The target is a DNA-binding response regulator from Bacteroidota.

Target sequence: MRILIAEDEKKLAGFIQQGLIQAGYLTEVCHDGSEALEMAVKNEFDLILLDLMLPGINGFDFLKNLRTFGAETPVIIISAIADSRQVVQGLDLGAVDYIRKPFEWDELLARIRIVSRFSGSGGQQKIRIEDLEIDIPSRKVKRGTVEIELTSKEFVLLEYLMRNANLVLTKNQLLENAWNMNFDPESNIVEVYMHQLRKKIDKGFDRQLIKTVIGAGYMLKGEKQ

Starting minibinder sequence: LELPANMDEKTKRLLRLMVEKMVERLRREITSPETRDFDFFYTDKDGRRRKLTVRLRVEPERR

The predicted pose of the binder on its target:
Amino acid sequence: MRILIAEDEKKLAGFIQQGLIQAGYLTEVCHDGSEALEMAVKNEFDLILLDLMLPGINGFDFLKNLRTFGAETPVIIISAIADSRQVVQGLDLGAVDYIRKPFEWDELLARIRIVSRFSGSGGQQKIRIEDLEIDIPSRKVKRGTVEIELTSKEFVLLEYLMRNANLVLTKNQLLENAWNMNFDPESNIVEVYMHQLRKKIDKGFDRQLIKTVIGAGYMLKGEKQ
Amino acid sequence: LELPANMDEKTKRLLRLMVEKMVERLRREITSPETRDFDFFYTDKDGRRRKLTVRLRVEPERR
Repeated sequence: MRILIAEDEKKLAGFIQQGLIQAGYLTEVCHDGSEALEMAVKNEFDLILLDLMLPGINGFDFLKNLRTFGAETPVIIISAIADSRQVVQGLDLGAVDYIRKPFEWDELLARIRIVSRFSGSGGQQKIRIEDLEIDIPSRKVKRGTVEIELTSKEFVLLEYLMRNANLVLTKNQLLENAWNMNFDPESNIVEVYMHQLRKKIDKGFDRQLIKTVIGAGYMLKGEKQ
Repeated sequence: LELPANMDEKTKRLLRLMVEKMVERLRREITSPETRDFDFFYTDKDGRRRKLTVRLRVEPERR
């Protein structure tokens, strides 16, 4: 698993890099947002650790540009700025997690392991519900014979729905388990991502797998294979 | 591609790289000529945050 560390503070970047190397990750460090974006465009990373306060292109603009480019690389934001509006903004732009500085090393490592588990950790390699299949190591998604491109957040959300097929999942369950949020962001992020996900996997197919259960939450409904 | 004078050369190089890779991908995916707009966000030479809207005209890859 290859991790890009975009952090301008050299001591902290070095600390993170050394700790991740000890944990068995491959790492690259950038201290400037423009250099980090160039690296992310030229290379395939499995995760980006992103400081919002980068020189050059700042972290919010980095994330906007990365997603407009079409890169689906998971991003964990690490920032001293952590008011609820900025947290929501980062997650709305497609970050998978947000961690405040100062952070505990064990907490960062645990959050990275969660992303790593969904990116290609062993155990269950494929999940299939009806004609919908995901390949966890490769992050490939198929509906019947059609390959579907998902963002990293969309894939995590779909995997969570598929692992809990035929169960109603509440908004709070989705926030906690797919976004790792321990607070209420007071936004419609779940609704937005669910709409995007339906548009990709259900629209144009005979059978609609994602169900809204009014007043309760969401469910992926179908026969497990 | 003509780029703003307030954009530094490192940022110009980055945008050209991104455009090149986006065009390559689109040429493989489309079946007829398409026009796409995208926003690029950068910090100019004065430290100000800017938005540049880029319009791409892309022809499909020849078979």

All structures and binding effects described here are computed, and none is measured.

Round 1 applies T43->I + R50->Q to the starting design, the initial baseline. On the binder's strands, T43 hydrogen-bonds to the backbone of target G56, while R50 has no stable contact. Predicted affinity is essentially unchanged, and the baseline stays. I43 rests against G56 and Q50 remains unengaged, so nonpolar contact may compensate for the missing hydrogen bond.

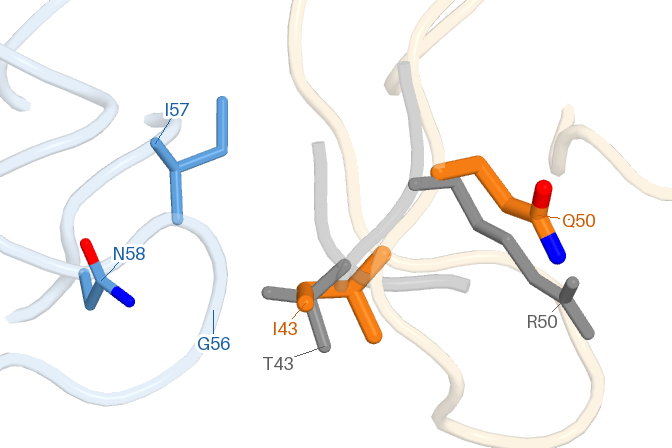
T43->I + R50->Q near target G56, I57 and N58, with old side chains gray, new ones orange and target residues blue. Only one of the repeated predictions is pictured each time, with dashes for its possible hydrogen bonds; the text goes by what most predictions agree on, which may be fewer bonds.

Round 2 tests S32->E at a binder loop position with no lasting target contact. The variant performs comparably in silico and is not kept. E32 also finds no partner, which probably explains the indifference.

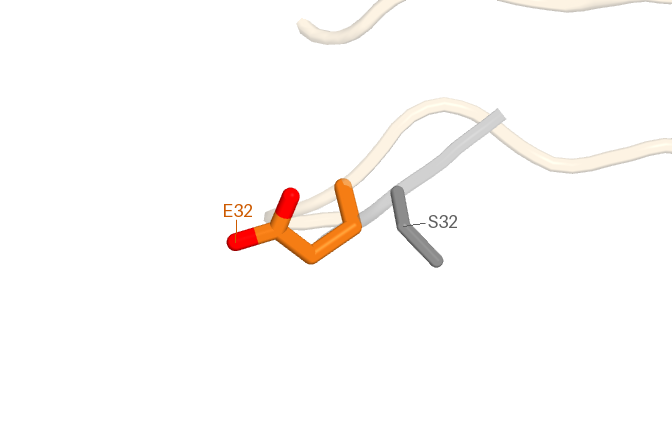
S32->E, with no target residue near enough to draw.

In round 3, K10->L replaces a lysine in the binder's first helix that forms salt bridges with target D32 and E35. Predicted affinity falls, and the mutation is dropped. L10 lies against target S34 and E35 but cannot pair with charges, a likely drawback beside this acidic patch.

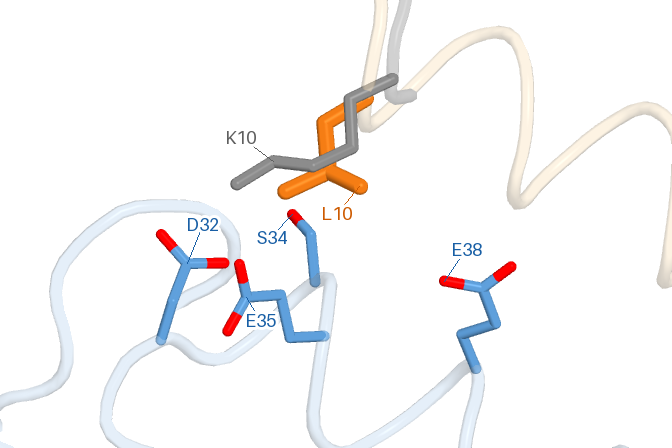
K10->L with target D32, S34, E35 and E38.

Round 4 makes L17->R farther along that helix, where the leucine contacts target V41 and K42. The variant is a poorer predicted binder and is set aside. R17 forms a salt bridge with target E38, but leaves V41 and brings positive charge close to K42. Repulsion and lost hydrophobic contact plausibly outweigh the new pairing.

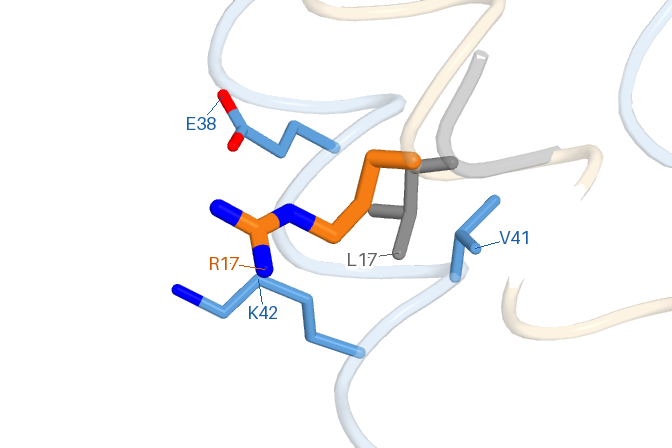
L17->R with target E38, V41 and K42.

Round 5 combines F38->L + D39->K on the binder's first strand. F38 sits against target T68, and D39 only grazes target N65 and T68. The modelled interface holds level, leaving the baseline in place. L38 preserves the T68 contact, K39 makes a backbone hydrogen bond to T68, and binder F40 reaches target I57, all without evident net benefit.

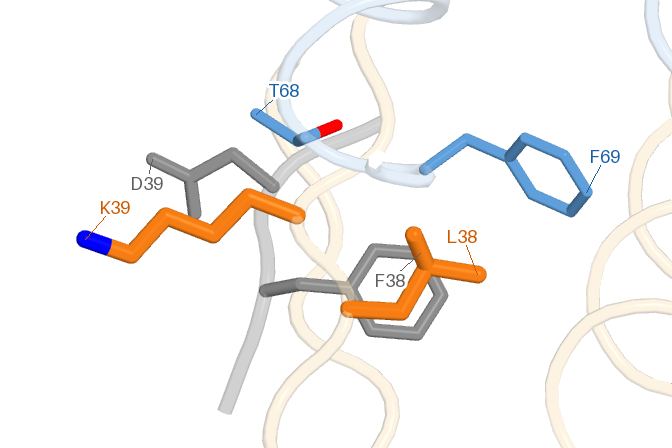
F38->L + D39->K with target T68 and F69.

Round 6 introduces F41->W. Binder F41 contacts target D61, K64 and N65 and makes a backbone hydrogen bond to N65. The variant is predicted to bind about as tightly and is not adopted. W41 reproduces these interactions, suggesting that the larger ring fits but adds little.

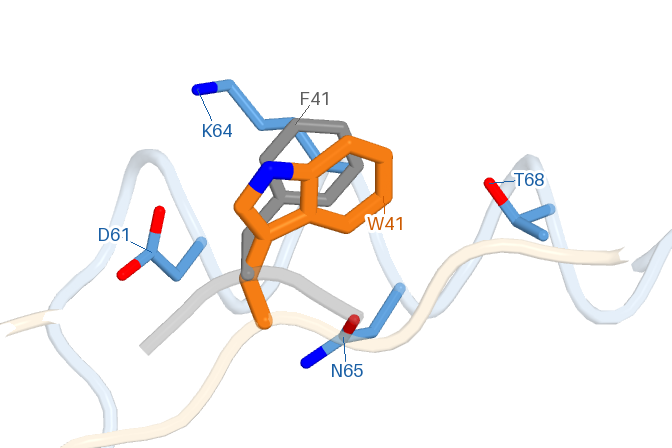
F41->W with target D61, K64, N65 and T68.

Round 7 tries D39->H, at the aspartate that brushes target N65 and T68. Predicted affinity again stays level, so D39 remains. As with lysine here, a backbone hydrogen bond to T68 appears and binder F40 meets target I57. These contacts seem to matter little.

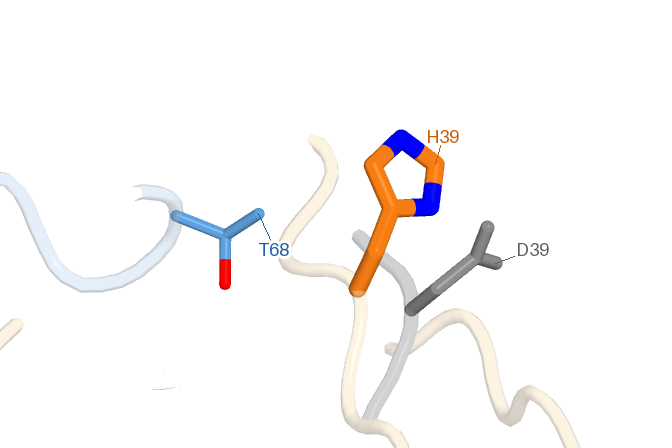
D39->H with target T68.

Round 8 pairs R25->Q + T31->S. From the binder's first helix, R25 hydrogen-bonds to the backbone of target F69, while loop residue T31 has no persistent contact. The pair performs much like the baseline in silico and is not retained. Q25 only skims F69 and S31 stays free, so the hydrogen bond appears dispensable.

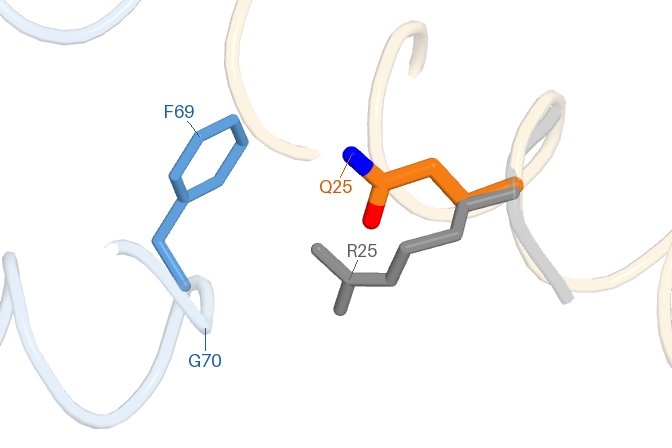
R25->Q with target F69 and G70.

In round 9, F40->I changes a binder strand residue that lies against target N65. The modelled interface deteriorates, and the phenylalanine stays. I40 hardly reaches N65. Binder M18 loses its contact with target F69 and binder F41 its close fit against N65, although binder R25 settles against F69. A side chain that branches next to the backbone may fill this space poorly.

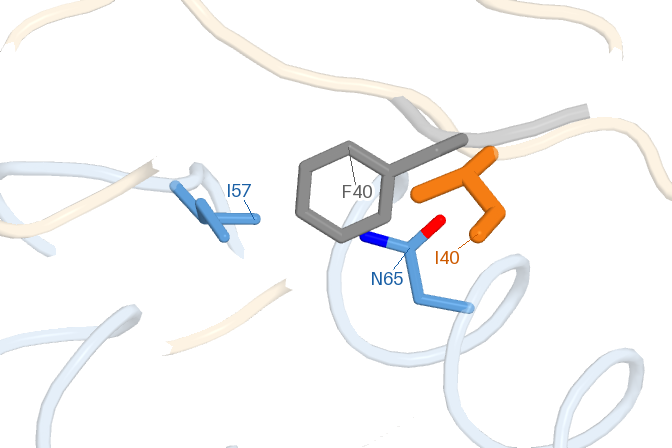
F40->I with target I57 and N65.

Round 10 examines K21->R, at a helical binder lysine resting on target V41 and F69. Predicted binding scarcely moves, and the baseline stands. R21 keeps the F69 contact and hydrogen-bonds to the V41 backbone, so either long, basic side chain seems adequate.

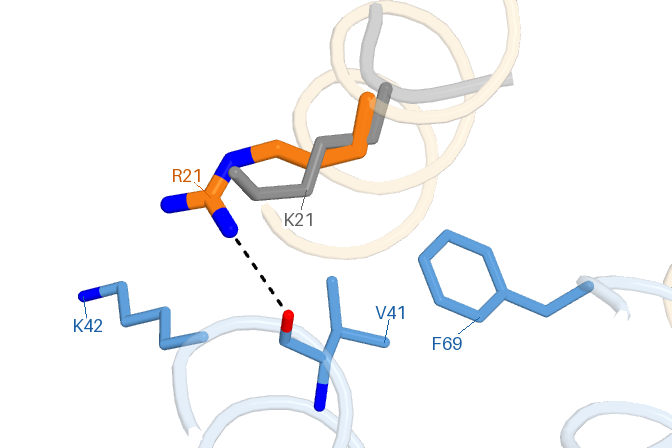
K21->R with target V41, K42 and F69.

Round 11 makes F40->G, removing the binder ring that meets target N65. The variant underperforms severely in silico and is discarded. It yields no reliable bound arrangement, so its contacts cannot be read. Glycine probably leaves a cavity and may also loosen the strand.

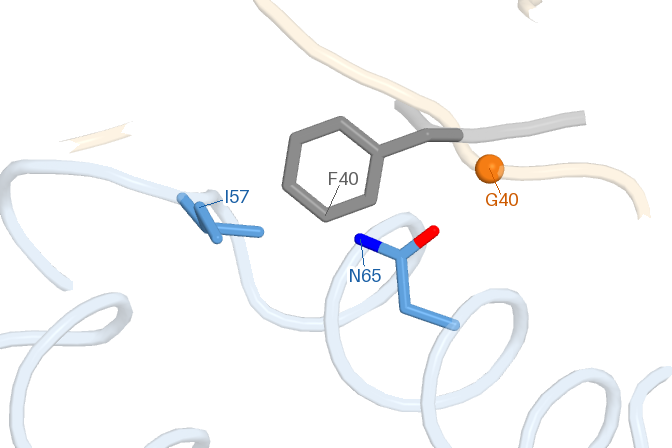
F40->G with target I57 and N65.

Round 12 tests L15->F + F40->L. Binder L15, in the first helix, has no stable target contact, and F40 adjoins target N65. Predicted affinity rises, and the double mutant becomes the baseline. L40 contacts both N65 and target T68, and F15 lightly meets target I57 and N65, though binder F41 fits less closely against N65. Leucine may suit position 40 while the new ring fills adjacent space, but neither mutation can be credited separately.

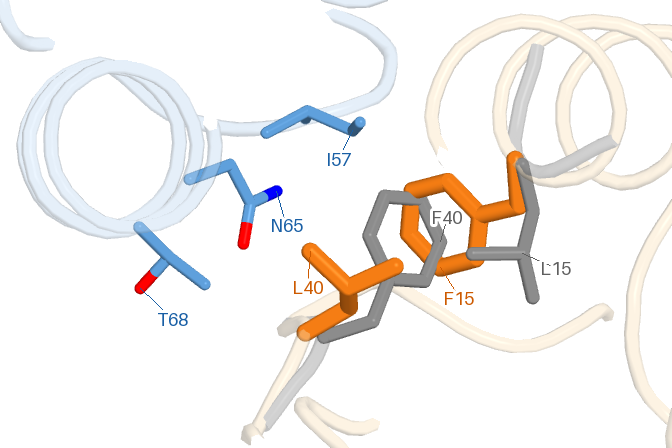
L15->F + F40->L with target I57, N65 and T68.

Round 13 applies D37->T to a binder strand residue with no lasting hold on the target. The variant outperforms the baseline in silico and replaces it. T37 is likewise unengaged, and binder L17 and K21 lose contact with target V41, so the contacts do not explain the gain. Threonine's preference for strands could help the binder's own fold.

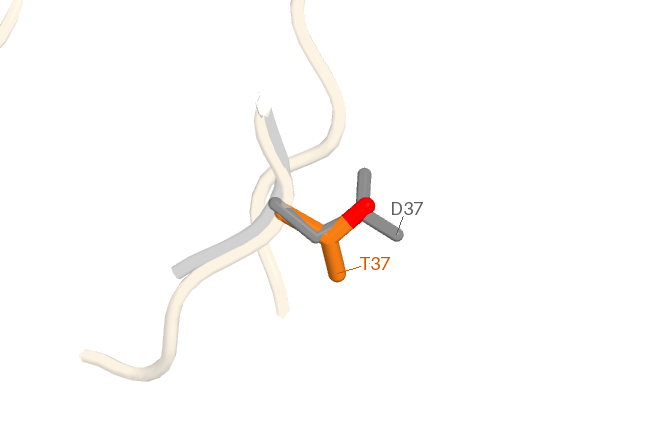
D37->T, with no target residue within drawing range.

Round 14 revisits T43->I alone, at the threonine hydrogen-bonded to the backbone of target G56. The new baseline and this variant are similar predicted binders, so T43 stays. I43 again leans on G56. Binder L17 and K21 regain target V41 and binder R49 moves against target D61, while binder K10 loses its salt bridge to target D32, and K10 and L14 leave target S34. These shifts may cancel out.

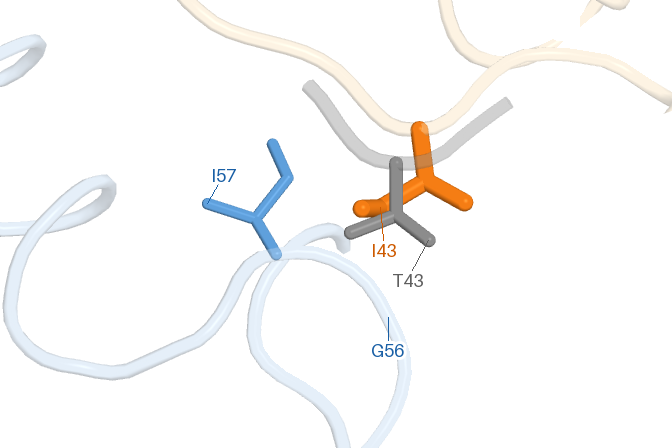
T43->I with target G56 and I57.

Round 15 combines L17->D + M18->Y in the binder's first helix. L17 now contacts target K42, and M18 spans target L37, V41, N65 and F69. The variant is predicted to bind far more weakly and is rejected. D17 has no stable partner, and Y18 retains only F69. Binder K21, M22 and R25 all lose F69 while F15 and L40 move onto it, and binder T11 gains a hydrogen bond to target S34. The helix appears to sit differently on the hydrophobic patch, and either mutation could be responsible.

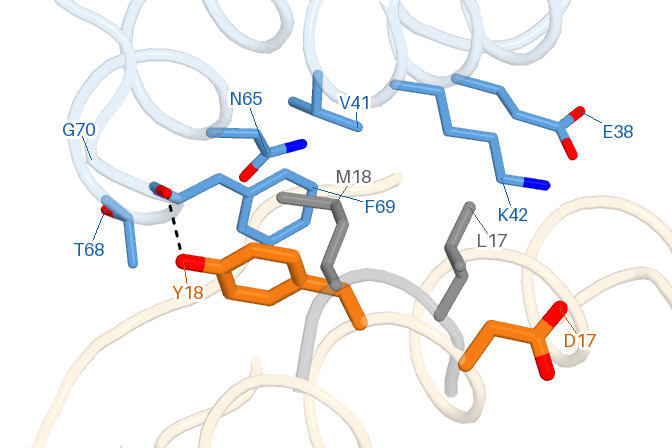
L17->D + M18->Y with target E38, V41, K42, N65, T68 and F69.

Round 16 makes D46->A in a binder loop, at a residue lacking steady interactions with the target. There is no appreciable change in predicted affinity, and the mutation is not carried forward. A46 is equally uninvolved, so the charge here seems unimportant.

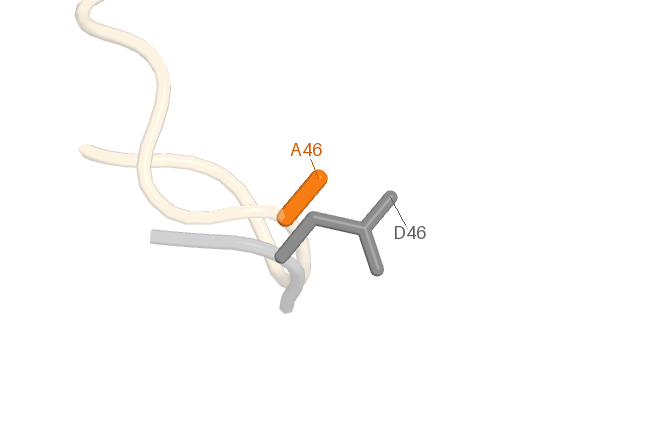
D46->A, with no target residue close enough to show.

In round 17, M22->F replaces a helical binder methionine that lies against target F69. The modelled interface deteriorates sharply, so M22 is kept. F22 makes only glancing contact with target T68 and F69, and binder T43 loses its hydrogen bond to target G56, although binder L17 and K21 recover target V41. A rigid ring probably cannot settle where the flexible methionine does.

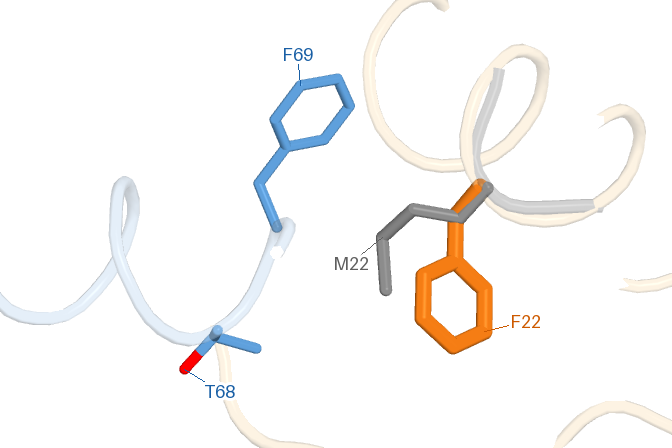
M22->F with target T68 and F69.

Round 18 tests L17->W, at the binder leucine touching target K42. The variant is predicted to bind more tightly and becomes the baseline. W17 extends across target V41, K42 and F69. Binder T11 gains a hydrogen bond to target S34, while binder K10 and L14 leave S34 and K10 loses its salt bridge to target D32. The broad, uncharged indole likely covers more hydrophobic surface than leucine, without the repulsion that arginine brings.

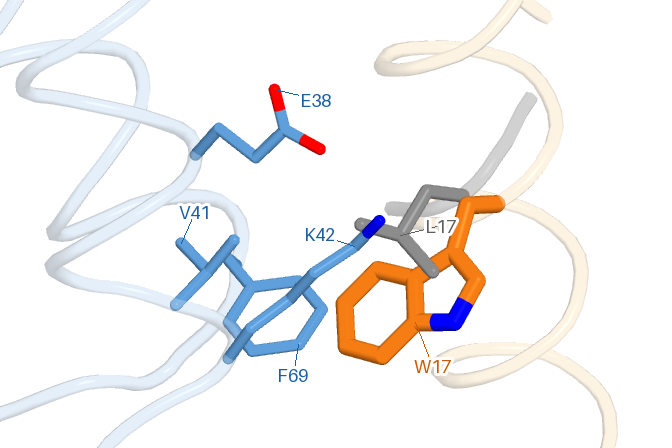
L17->W with target E38, V41, K42 and F69.

The best design overall carries L15->F + L17->W + D37->T + F40->L. It is a far better predicted binder than the starting design, and its interface is modelled with confidence.

Final sequence: LELPANMDEKTKRLFRWMVEKMVERLRREITSPETRTFDLFYTDKDGRRRKLTVRLRVEPERR

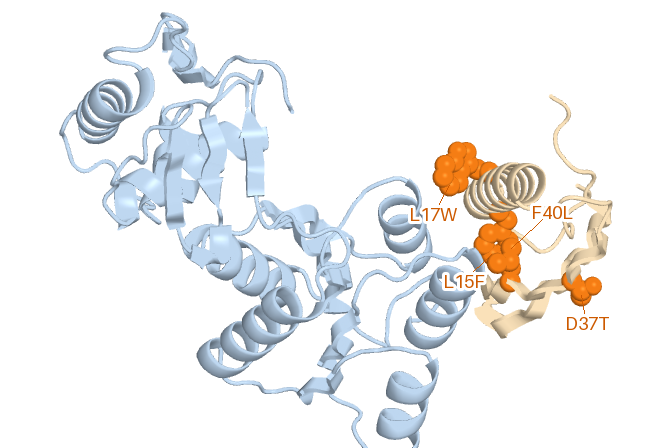
The final complex, with the target pale blue, the binder pale orange and side chains that differ from the start as orange spheres.

The predictions favor a binder whose helix covers the hydrophobic patch at target L37, V41 and F69. Binder L14, W17, M18 and M22 provide that cover, with a large aromatic preferred at position 17 and flexible methionine at 22. Lysine or arginine serves at 21, and lysine is preferred to leucine at 10, beside the target's acidic residues.

Along the binder's first strand, the predictions favor a substantial hydrophobic side chain at 40 against target N65 and T68, with leucine doing best when accompanied by F15. Either phenylalanine or tryptophan works at 41, against target D61 and K64, with a backbone hydrogen bond to N65. Threonine is preferred to aspartate at 37, despite making no steady contact. Binder F38, T43 and R49 extend the interface to target T68, G56 and D61, respectively, though 38 and 43 tolerate substitution. The changes to avoid are glycine or isoleucine at 40, phenylalanine at 22, arginine at 17, and aspartate at 17 combined with tyrosine at 18.